# Reading a binding site on Rho termination factor

A tyrosine stands on a helix of our target, Rho termination factor from Micrococcales, with an arginine one turn away and a short strand alongside. Facing this patch is a minibinder of 92 residues.

Here is the target: MAKIATPVEGFTGHVAGVAFENGIGETDSLAALAYFRRQGYTVVQDEAEEPAFPEGDPSEKWTVGQLTAYAAAHGVNLGDAKKKDELLAALVPAAPAE

And here is the starting binder: SPYEVLKVKVPGKGKNSVVLDYPEEEGFLGVLITAKGKPYPTAVVYDDVKTPDELVAAAKKNLPDLKLTDELIKLVKEAYKKIKKLIDKERS

Modelled complex:
């Protein structure tokens, strides 16, 4: 599923079978995506480009989701930790697995 | 390569116009209606539209914020007839 932005600001309507509201639509149709790219629409792929957690060491600035993803990536067992301060205690100052 | 874009433009009174384009690869008929200088873009599956009236109906459905005046309807129909001739020639 890809998100598409029209070049016409605030557009509401249908283009190539895709419903747009306030200039934004979504589709998984390969033909429609090819049309949009050719016509100068912006086609945005999903969050694969967004990292699961920031660079550096875990800190209070991270979300619970980022801390959990960091723990999974580094093989840290969080046990029953659910709150941020519990997660941080499990991760900092964690020794590297290697 | 069958890679081609056919395009027609029918100017109207004032800042009115209709542009149709057919990027052969995707099978969509692109529709740009300019009404009083404001652009209203849409596109339909070309093979789903058989008559000028059907294209007008699709434009009305797809562009809820556009008021299709008698002149704009005429421009859409004229543009469709022109591009259909070009598309039929290319397919033959």
């Amino acid at each position: 599923m890809a998100k598409i932005a029209t070049p016409v600001e605030g557009f509401t309507g249908h283009v190539a079978g895709v419903a747009f509201e306030n200039g934004i639509g979504e589709t998984d149709s390969l033909a429609a995506l090819a049309y949009f790219r050719r016509q100068g629409y912006t086609v945005v792929q999903d969050e694969a480009e967004e990292p699961a957690f920031p660079e550096g060491d875990p800190s209070e600035k991270w979300t619970v989701g980022q801390l959990t993803a960091y723990a999974a990536a580094h093989g840290v067992n969080l046990g029953d930790a659910k709150k941020k301060d519990e997660l941080l205690a499990a991760l900092v100052p964690a020794a590297p697995a290697e | 390569s069958p890679y081609e874009v056919l395009k027609v433009k029918v100017p109207g009174k004032g800042k009115n116009s209709v542009v149709l384009d057919y990027p052969e690869e995707e099978g969509f008929l692109g529709v740009l209606i300019t009404a009083k200088g404001k652009p209203y873009p849409t596109a339909v599956v070309y093979d789903d539209v058989k008559t000028p009236d059907e294209l007008v109906a699709a434009a009305k459905k797809n562009l809820p914020d556009l008021k299709l005046t008698d002149e704009l309807i005429k421009l859409v129909k004229e543009a469709y007839k022109k591009i259909k001739k070009l598309i039929d020639k290319e397919r033959s």

At the outset, the binder's Pro23, Glu26, Phe28 and Ala43 surround that tyrosine, target Tyr35, while its Thr42, Ala43 and Asn62 hydrogen-bond to the target backbone at His14 and Ala16.

All structures and binding effects here are computed, with nothing measured. A script chooses the swaps, and each candidate is built on and compared with the working design, the best so far. Swaps always refer to the binder, and they carry forward only when I say so.

## Around the target's tyrosine, and farther out

We begin with p.Tyr3Met, p.Glu26Gln and p.Phe28Ser, and the predicted verdict is strongly destabilizing for binding. In the working design, the binder's loop residues Tyr3 and Glu26 both reach target Arg38, the glutamate through a salt bridge. Phe28, on the binder's third strand, lies against target Ala16, Ala31, Ala32 and Tyr35. The candidate cannot be placed reliably. Losing a charge and a large hydrophobic ring could explain that, but we cannot divide the blame.

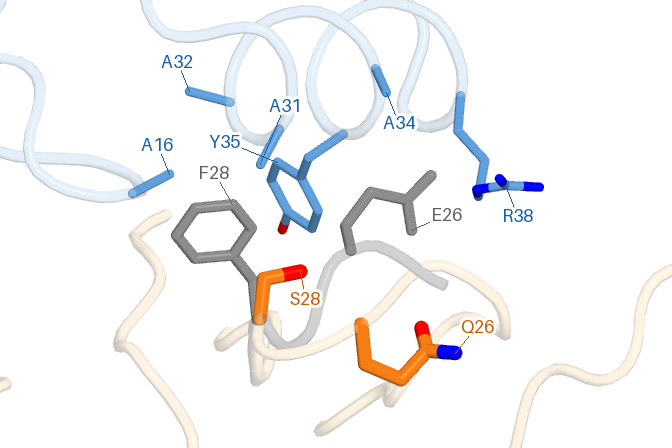
The p.Glu26Gln and p.Phe28Ser swaps are laid onto the earlier pose near target Tyr35 and Arg38, with old side chains gray, new ones orange and target residues blue. Throughout, dashed lines are the polar contacts of just the one model drawn; the description keeps to bonds found in a majority of the models.

The binder bearing p.Gly30Lys is predicted to engage the target far less tightly than the working design does. Gly30, also on the binder's third strand, only grazes target Tyr35, yet with lysine there no convincing complex emerges. I infer that having no side chain at this position leaves room for the target.

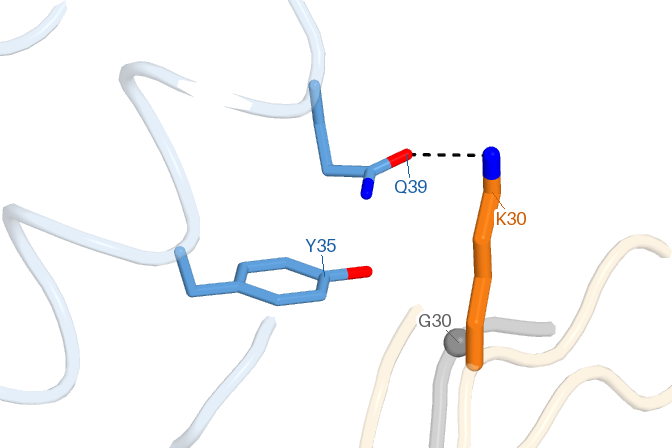
Here p.Gly30Lys appears beside target Tyr35 and Gln39.

With p.Glu90Met, the binder is expected to hold the target more firmly, so we carry this swap forward. The position lies on the binder's second helix, where neither glutamate nor methionine keeps a lasting contact with the target. The contacts do not explain the gain.

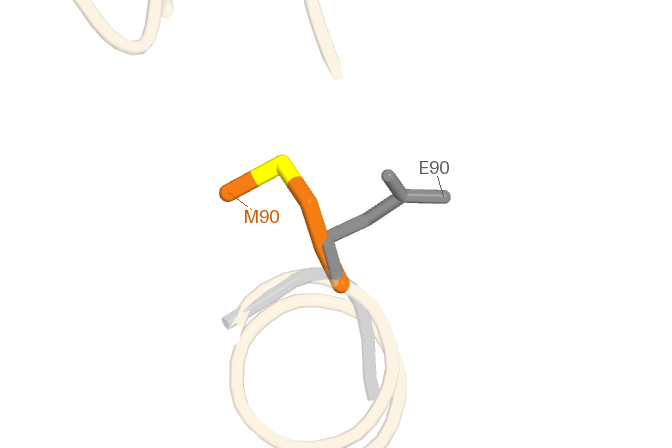
This view shows p.Glu90Met, with no target residue near enough to draw.

The modelled grip of the p.Ala43Trp candidate loosens sharply. Ala43, on the binder's fourth strand, shares a backbone hydrogen bond with target Ala16 and nestles against that residue and Tyr35. With tryptophan, the binding arrangement becomes uncertain. Backbones must come close to pair, and a bulky ring in place of a methyl group probably holds them apart.

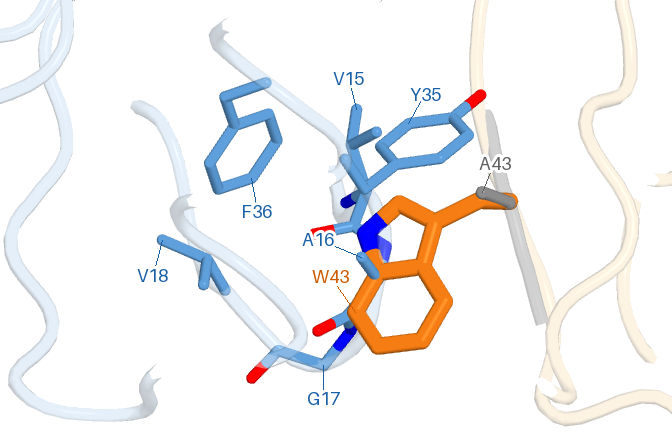
The p.Ala43Trp swap is overlaid on the earlier pose among target Val15, Ala16, Tyr35 and Phe36.

With p.Pro23Tyr, p.Phe28Trp and p.Ala43Val in place, the binder is predicted to fall far short of the working design. All three original residues touch target Tyr35, and all three replacements are larger. No dependable fit is found, which suggests crowding around the tyrosine, though no single swap is isolated.

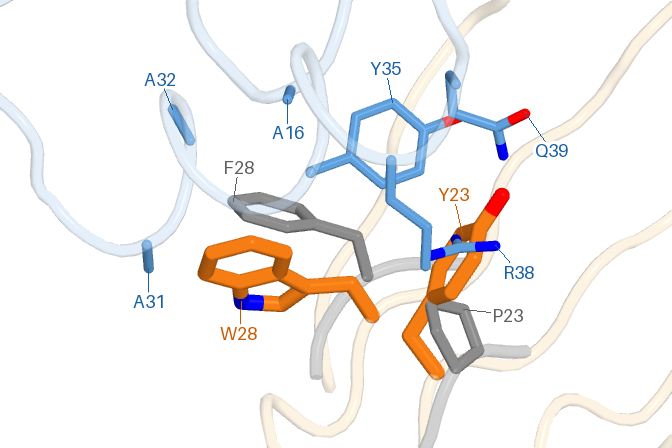
Here p.Phe28Trp and p.Pro23Tyr are superimposed on the earlier pose, near target Ala16, Tyr35 and Arg38.

For p.Pro23Ser, the computed verdict is stabilizing for binding, and the swap joins the working design. Proline in this binder loop rests against target Tyr35 and Arg38. Serine merely brushes Arg38, while binder Val5 regains the contact with that arginine it had at the outset. Perhaps removing the rigid ring lets the loop and its neighbours settle more comfortably.

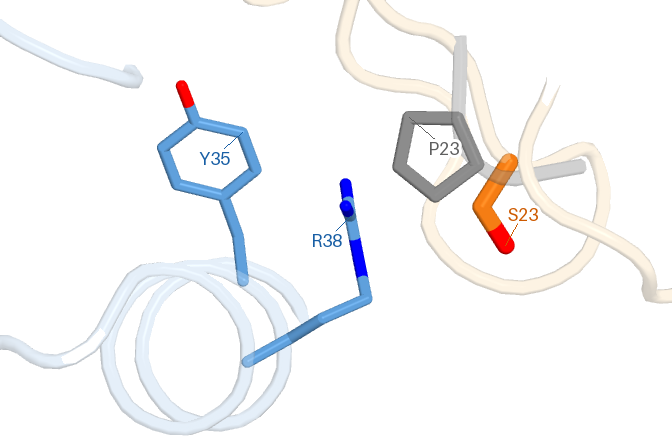
We see p.Pro23Ser with target Tyr35 and Arg38.

## The target's strand and its surroundings

The binder bearing p.Gly30Pro, p.Ala43Leu and p.Asn62Asp is expected to engage much less tightly than the working design. Before the swaps, binder Gly30 skims target Tyr35, while Ala43 and the first helix's Asn62 bond backbone to backbone with target Ala16 and His14, respectively. Afterwards we have no trustworthy placement. Proline can disrupt a strand, leucine adds bulk and aspartate adds charge, so any of them could contribute.

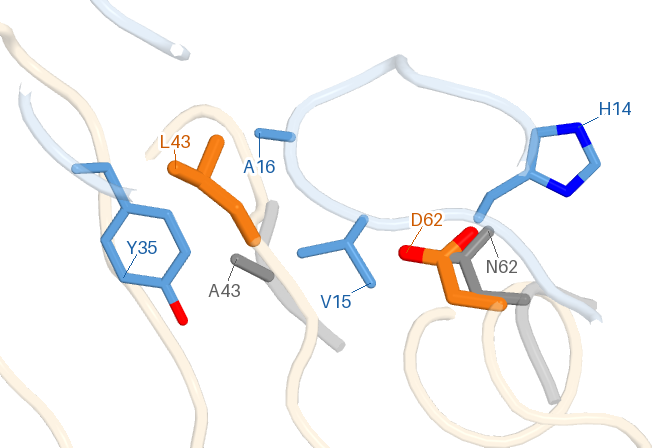
The p.Ala43Leu and p.Asn62Asp swaps appear with target His14, Val15, Ala16 and Tyr35.

With p.Asp21Thr, p.Ala43Ile and p.Asp65Thr, the modelled binder holds the target far less firmly. Asp21, on the binder's second strand, forms a salt bridge with target Arg38 and a hydrogen bond with Gln39, whereas the binder's loop residue Asp65 hardly reaches target Thr12. The candidate finds no clear position on the target. Plausible causes are the lost charge at 21 and a branched side chain crowding the pairing at 43.

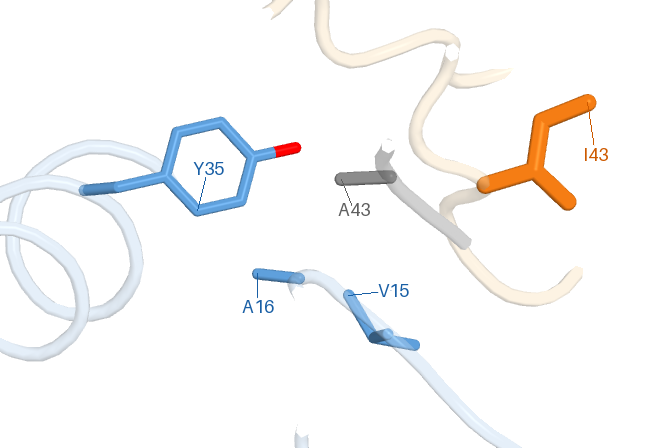
Here p.Ala43Ile sits by target Val15, Ala16 and Tyr35.

The predicted grip of the candidate with p.Pro39Tyr, p.Thr42Lys and p.Pro64Thr loosens greatly. On the binder's fourth strand, Pro39 meets target Val8 and Thr42 hydrogen-bonds to the backbone of target His14. Binder Pro64, in a loop, lightly touches target Thr12 and Gly13. The new complex is too uncertain to read. Lysine may be unable to replace threonine's short-range bond, but two prolines are gone as well.

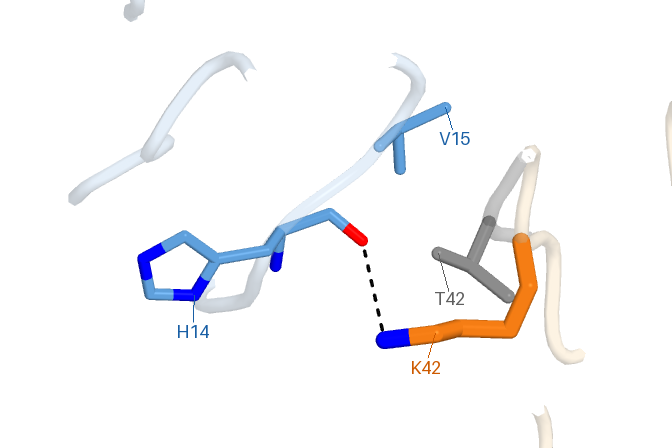
This close-up shows p.Thr42Lys next to target His14 and Val15.

With p.Ser23Ala, p.Lys38Arg and p.Val45Pro in place, the binder is predicted to outbind the working design, and we keep all three. Binder position 23 gives up its faint touch on target Arg38. The binder's own positions 38 and 45, on its fourth strand, have no persistent target contact before or after. An effect on the binder's shape is possible, but the contacts neither explain the gain nor tell us which swap earns it.

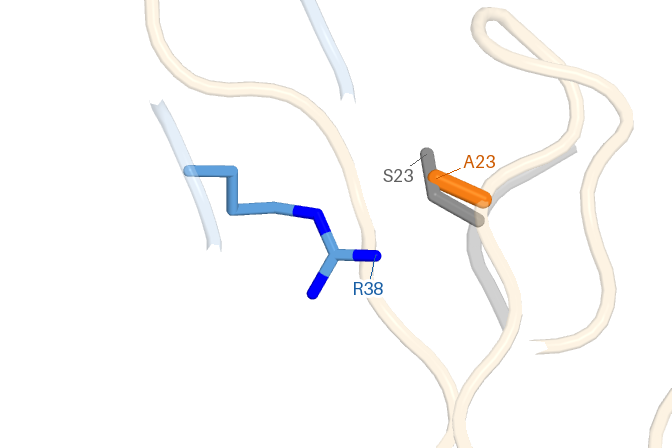
The p.Ser23Ala swap is drawn with target Arg38.

For p.Phe28Tyr, p.Pro39Phe and p.Pro41Tyr together, the predicted verdict is heavily destabilizing for binding. Binder Phe28 normally covers target Tyr35 and the nearby alanines. Both prolines lie against target Val8, and Pro41 also meets target Phe11. With the replacements, the binder has no well-defined seat. These nonpolar contacts may lack room for larger groups, although we cannot separate the three effects.

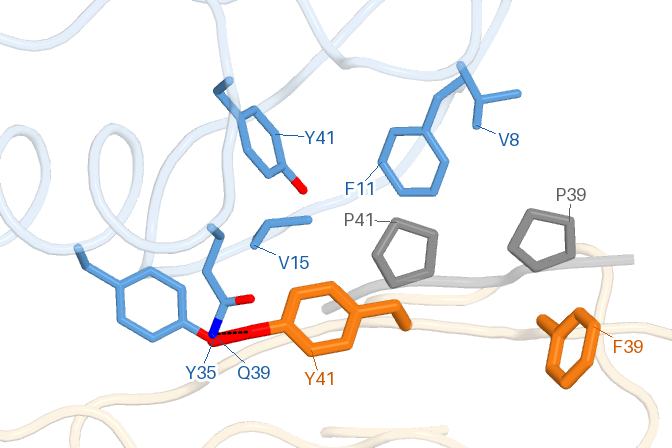
Here p.Pro41Tyr and p.Pro39Phe appear with target residues including Val8, Phe11 and Tyr41.

The binder bearing p.Thr42Asn is computed to engage far less tightly than the working design. Threonine's hydrogen bond to the backbone of target His14 disappears, and asparagine makes only glancing contact with target His14, Val15 and Tyr35. Since this swap comes alone, it suggests that being polar is not enough: the position seems to need threonine's particular reach and strand-friendly shape.

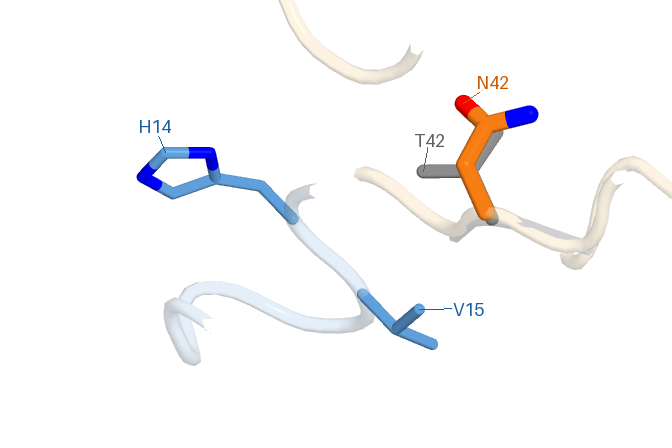
We see p.Thr42Asn alongside target His14 and Val15.

## The target's arginine and the helix face

With p.Glu26Ile, the binder is predicted to hold the target much less firmly. Isoleucine still lies against target Ala34, Tyr35 and Arg38, but it cannot form glutamate's salt bridge to the arginine, and binder Asp21 loses its own bridge there too. Hydrophobic contact apparently does not make up for that charge pairing.

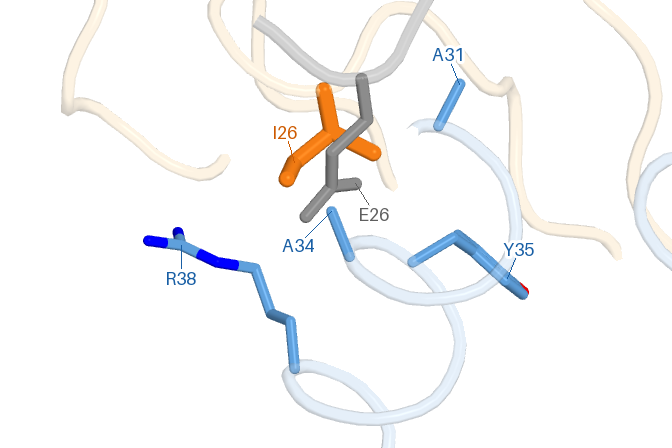
The p.Glu26Ile swap faces target Ala31, Ala34, Tyr35 and Arg38.

The expected grip of the candidate with p.Asp21Asn, p.Glu26Lys and p.Ala43Leu loosens drastically. Both acidic partners of target Arg38 are removed, one becoming a positive charge, while leucine enlarges the residue paired with target Ala16. No reliable arrangement results. Repulsion and crowding are both reasonable suspects.

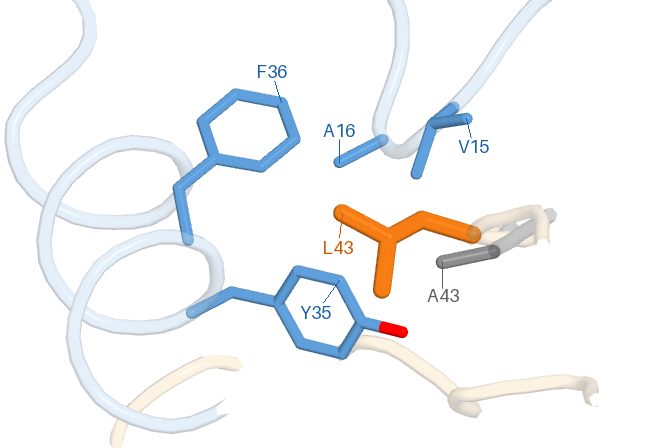
Here p.Ala43Leu is laid onto the earlier pose beside target Val15, Ala16, Tyr35 and Phe36.

With p.Phe28Leu in place, the binder appears roughly to match the working design in predicted binding, and phenylalanine stays. Leucine retains the contacts with target Ala16 and Tyr35 while letting go of Ala31 and Ala32. That suggests hydrophobic cover over Ala16 and Tyr35 matters more than an aromatic ring as such.

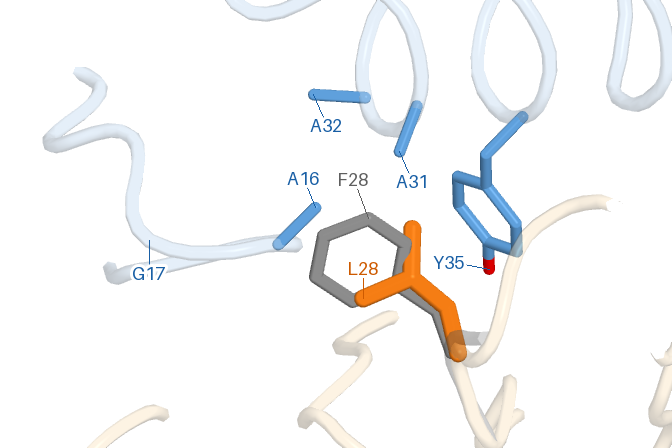
This view places p.Phe28Leu among target Ala16, Gly17, Ala31, Ala32 and Tyr35.

For p.Glu26Gln alone, the computed verdict is destabilizing for binding. Glutamine stays against target Ala34, Tyr35 and Arg38, trading the salt bridge for hydrogen bonds to Arg38 and the Ala34 backbone. The loss is smaller than with isoleucine, so neutral hydrogen bonds seem to recover part of what the charge provides.

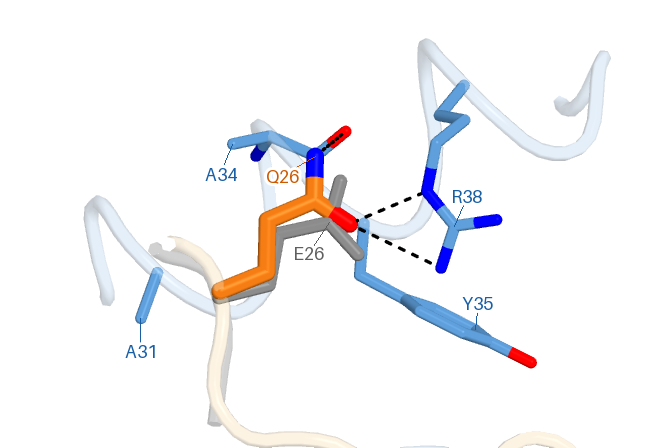
The p.Glu26Gln swap is shown with target Ala31, Ala34, Tyr35 and Arg38.

The binder bearing p.Pro41Phe, p.Ala43Leu and p.Pro64Asn is predicted to engage far less tightly than the working design. Originally, binder Pro41 fits against target Val8 and Phe11, Ala43 against target Ala16 and Tyr35, and Pro64 just skirts target Thr12 and Gly13. The candidate's placement is unresolved. Every candidate that enlarges Ala43 has fared this way, though only tryptophan is tested alone.

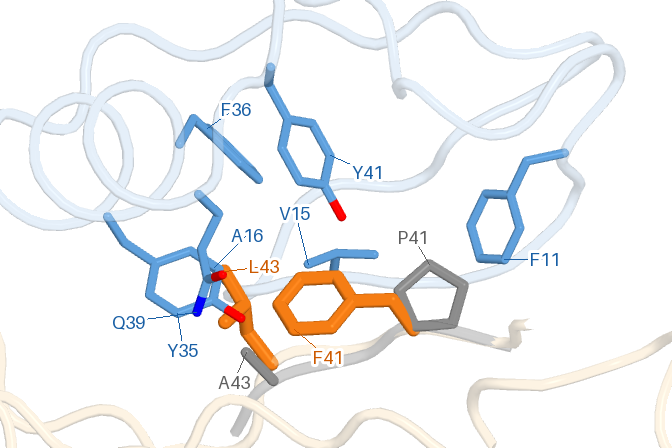
Here p.Pro41Phe and p.Ala43Leu are overlaid on the earlier pose near target Phe11, Ala16 and Tyr35.

With p.Glu26Asn, p.Arg38Asn and p.Lys81Glu, the binder is expected to hold the target far less firmly. Binder Asn26 still touches target Ala34 and Tyr35 but loses both the salt bridge and the contact with target Arg38, which binder Ala23 now leans against. Binder positions 38 and 81, the latter on the second helix, keep no regular target contact in either form. The shorter, neutral residue at 26 is the likeliest cause, though the other swaps may contribute.

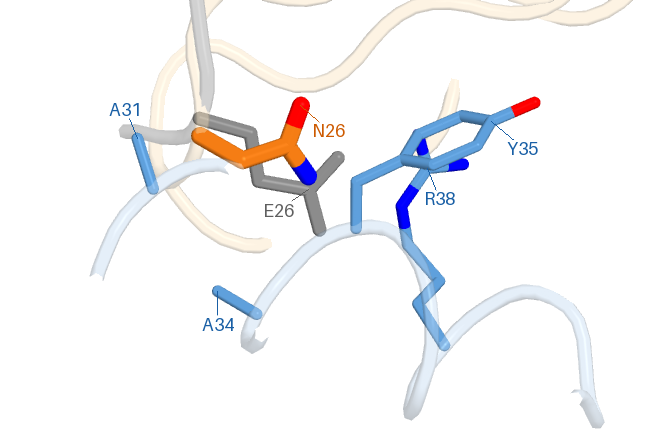
We see p.Glu26Asn near target Ala31, Ala34, Tyr35 and Arg38.

## The whole interface

The best design overall carries p.Pro23Ala, reached by way of serine, along with p.Lys38Arg, p.Val45Pro and p.Glu90Met. Its predicted binding is far better than the starting design's, and its interface is modelled with confidence.

Here is its sequence: SPYEVLKVKVPGKGKNSVVLDYAEEEGFLGVLITAKGRPYPTAVPYDDVKTPDELVAAAKKNLPDLKLTDELIKLVKEAYKKIKKLIDKMRS

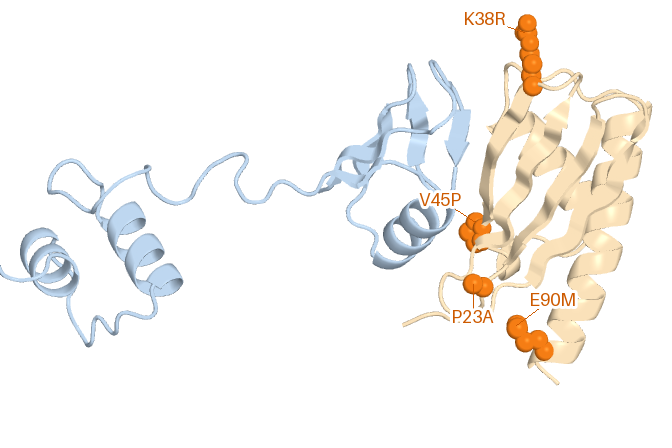
The final complex shows the target in pale blue and the binder in pale orange, with side chains that differ from the start as orange spheres.

So what does this target want? None of the retained replacements makes a sustained target contact, and the interface rests on residues present from the beginning. Opposite target Arg38, the predictions favor negative charge: glutamate at binder position 26, probably supported by Asp21, with Val5 alongside and a small residue in place of proline at 23. Over target Tyr35 and Ala16, they favor a hydrophobic side chain at binder position 28, where phenylalanine and leucine do about equally well.

Along the target's strand, they favor close backbone pairing through binder Ala43 and Asn62, with threonine at 42 supplying its hydrogen bond. Binder Pro39, Pro41 and Leu63 cover the patch formed by target Val8 and Phe11, though their individual worth is untested. The changes to avoid, on these predictions, are bulk at binder positions 30 and 43, a longer polar side chain at 42, and the loss of negative charge beside the target's arginine.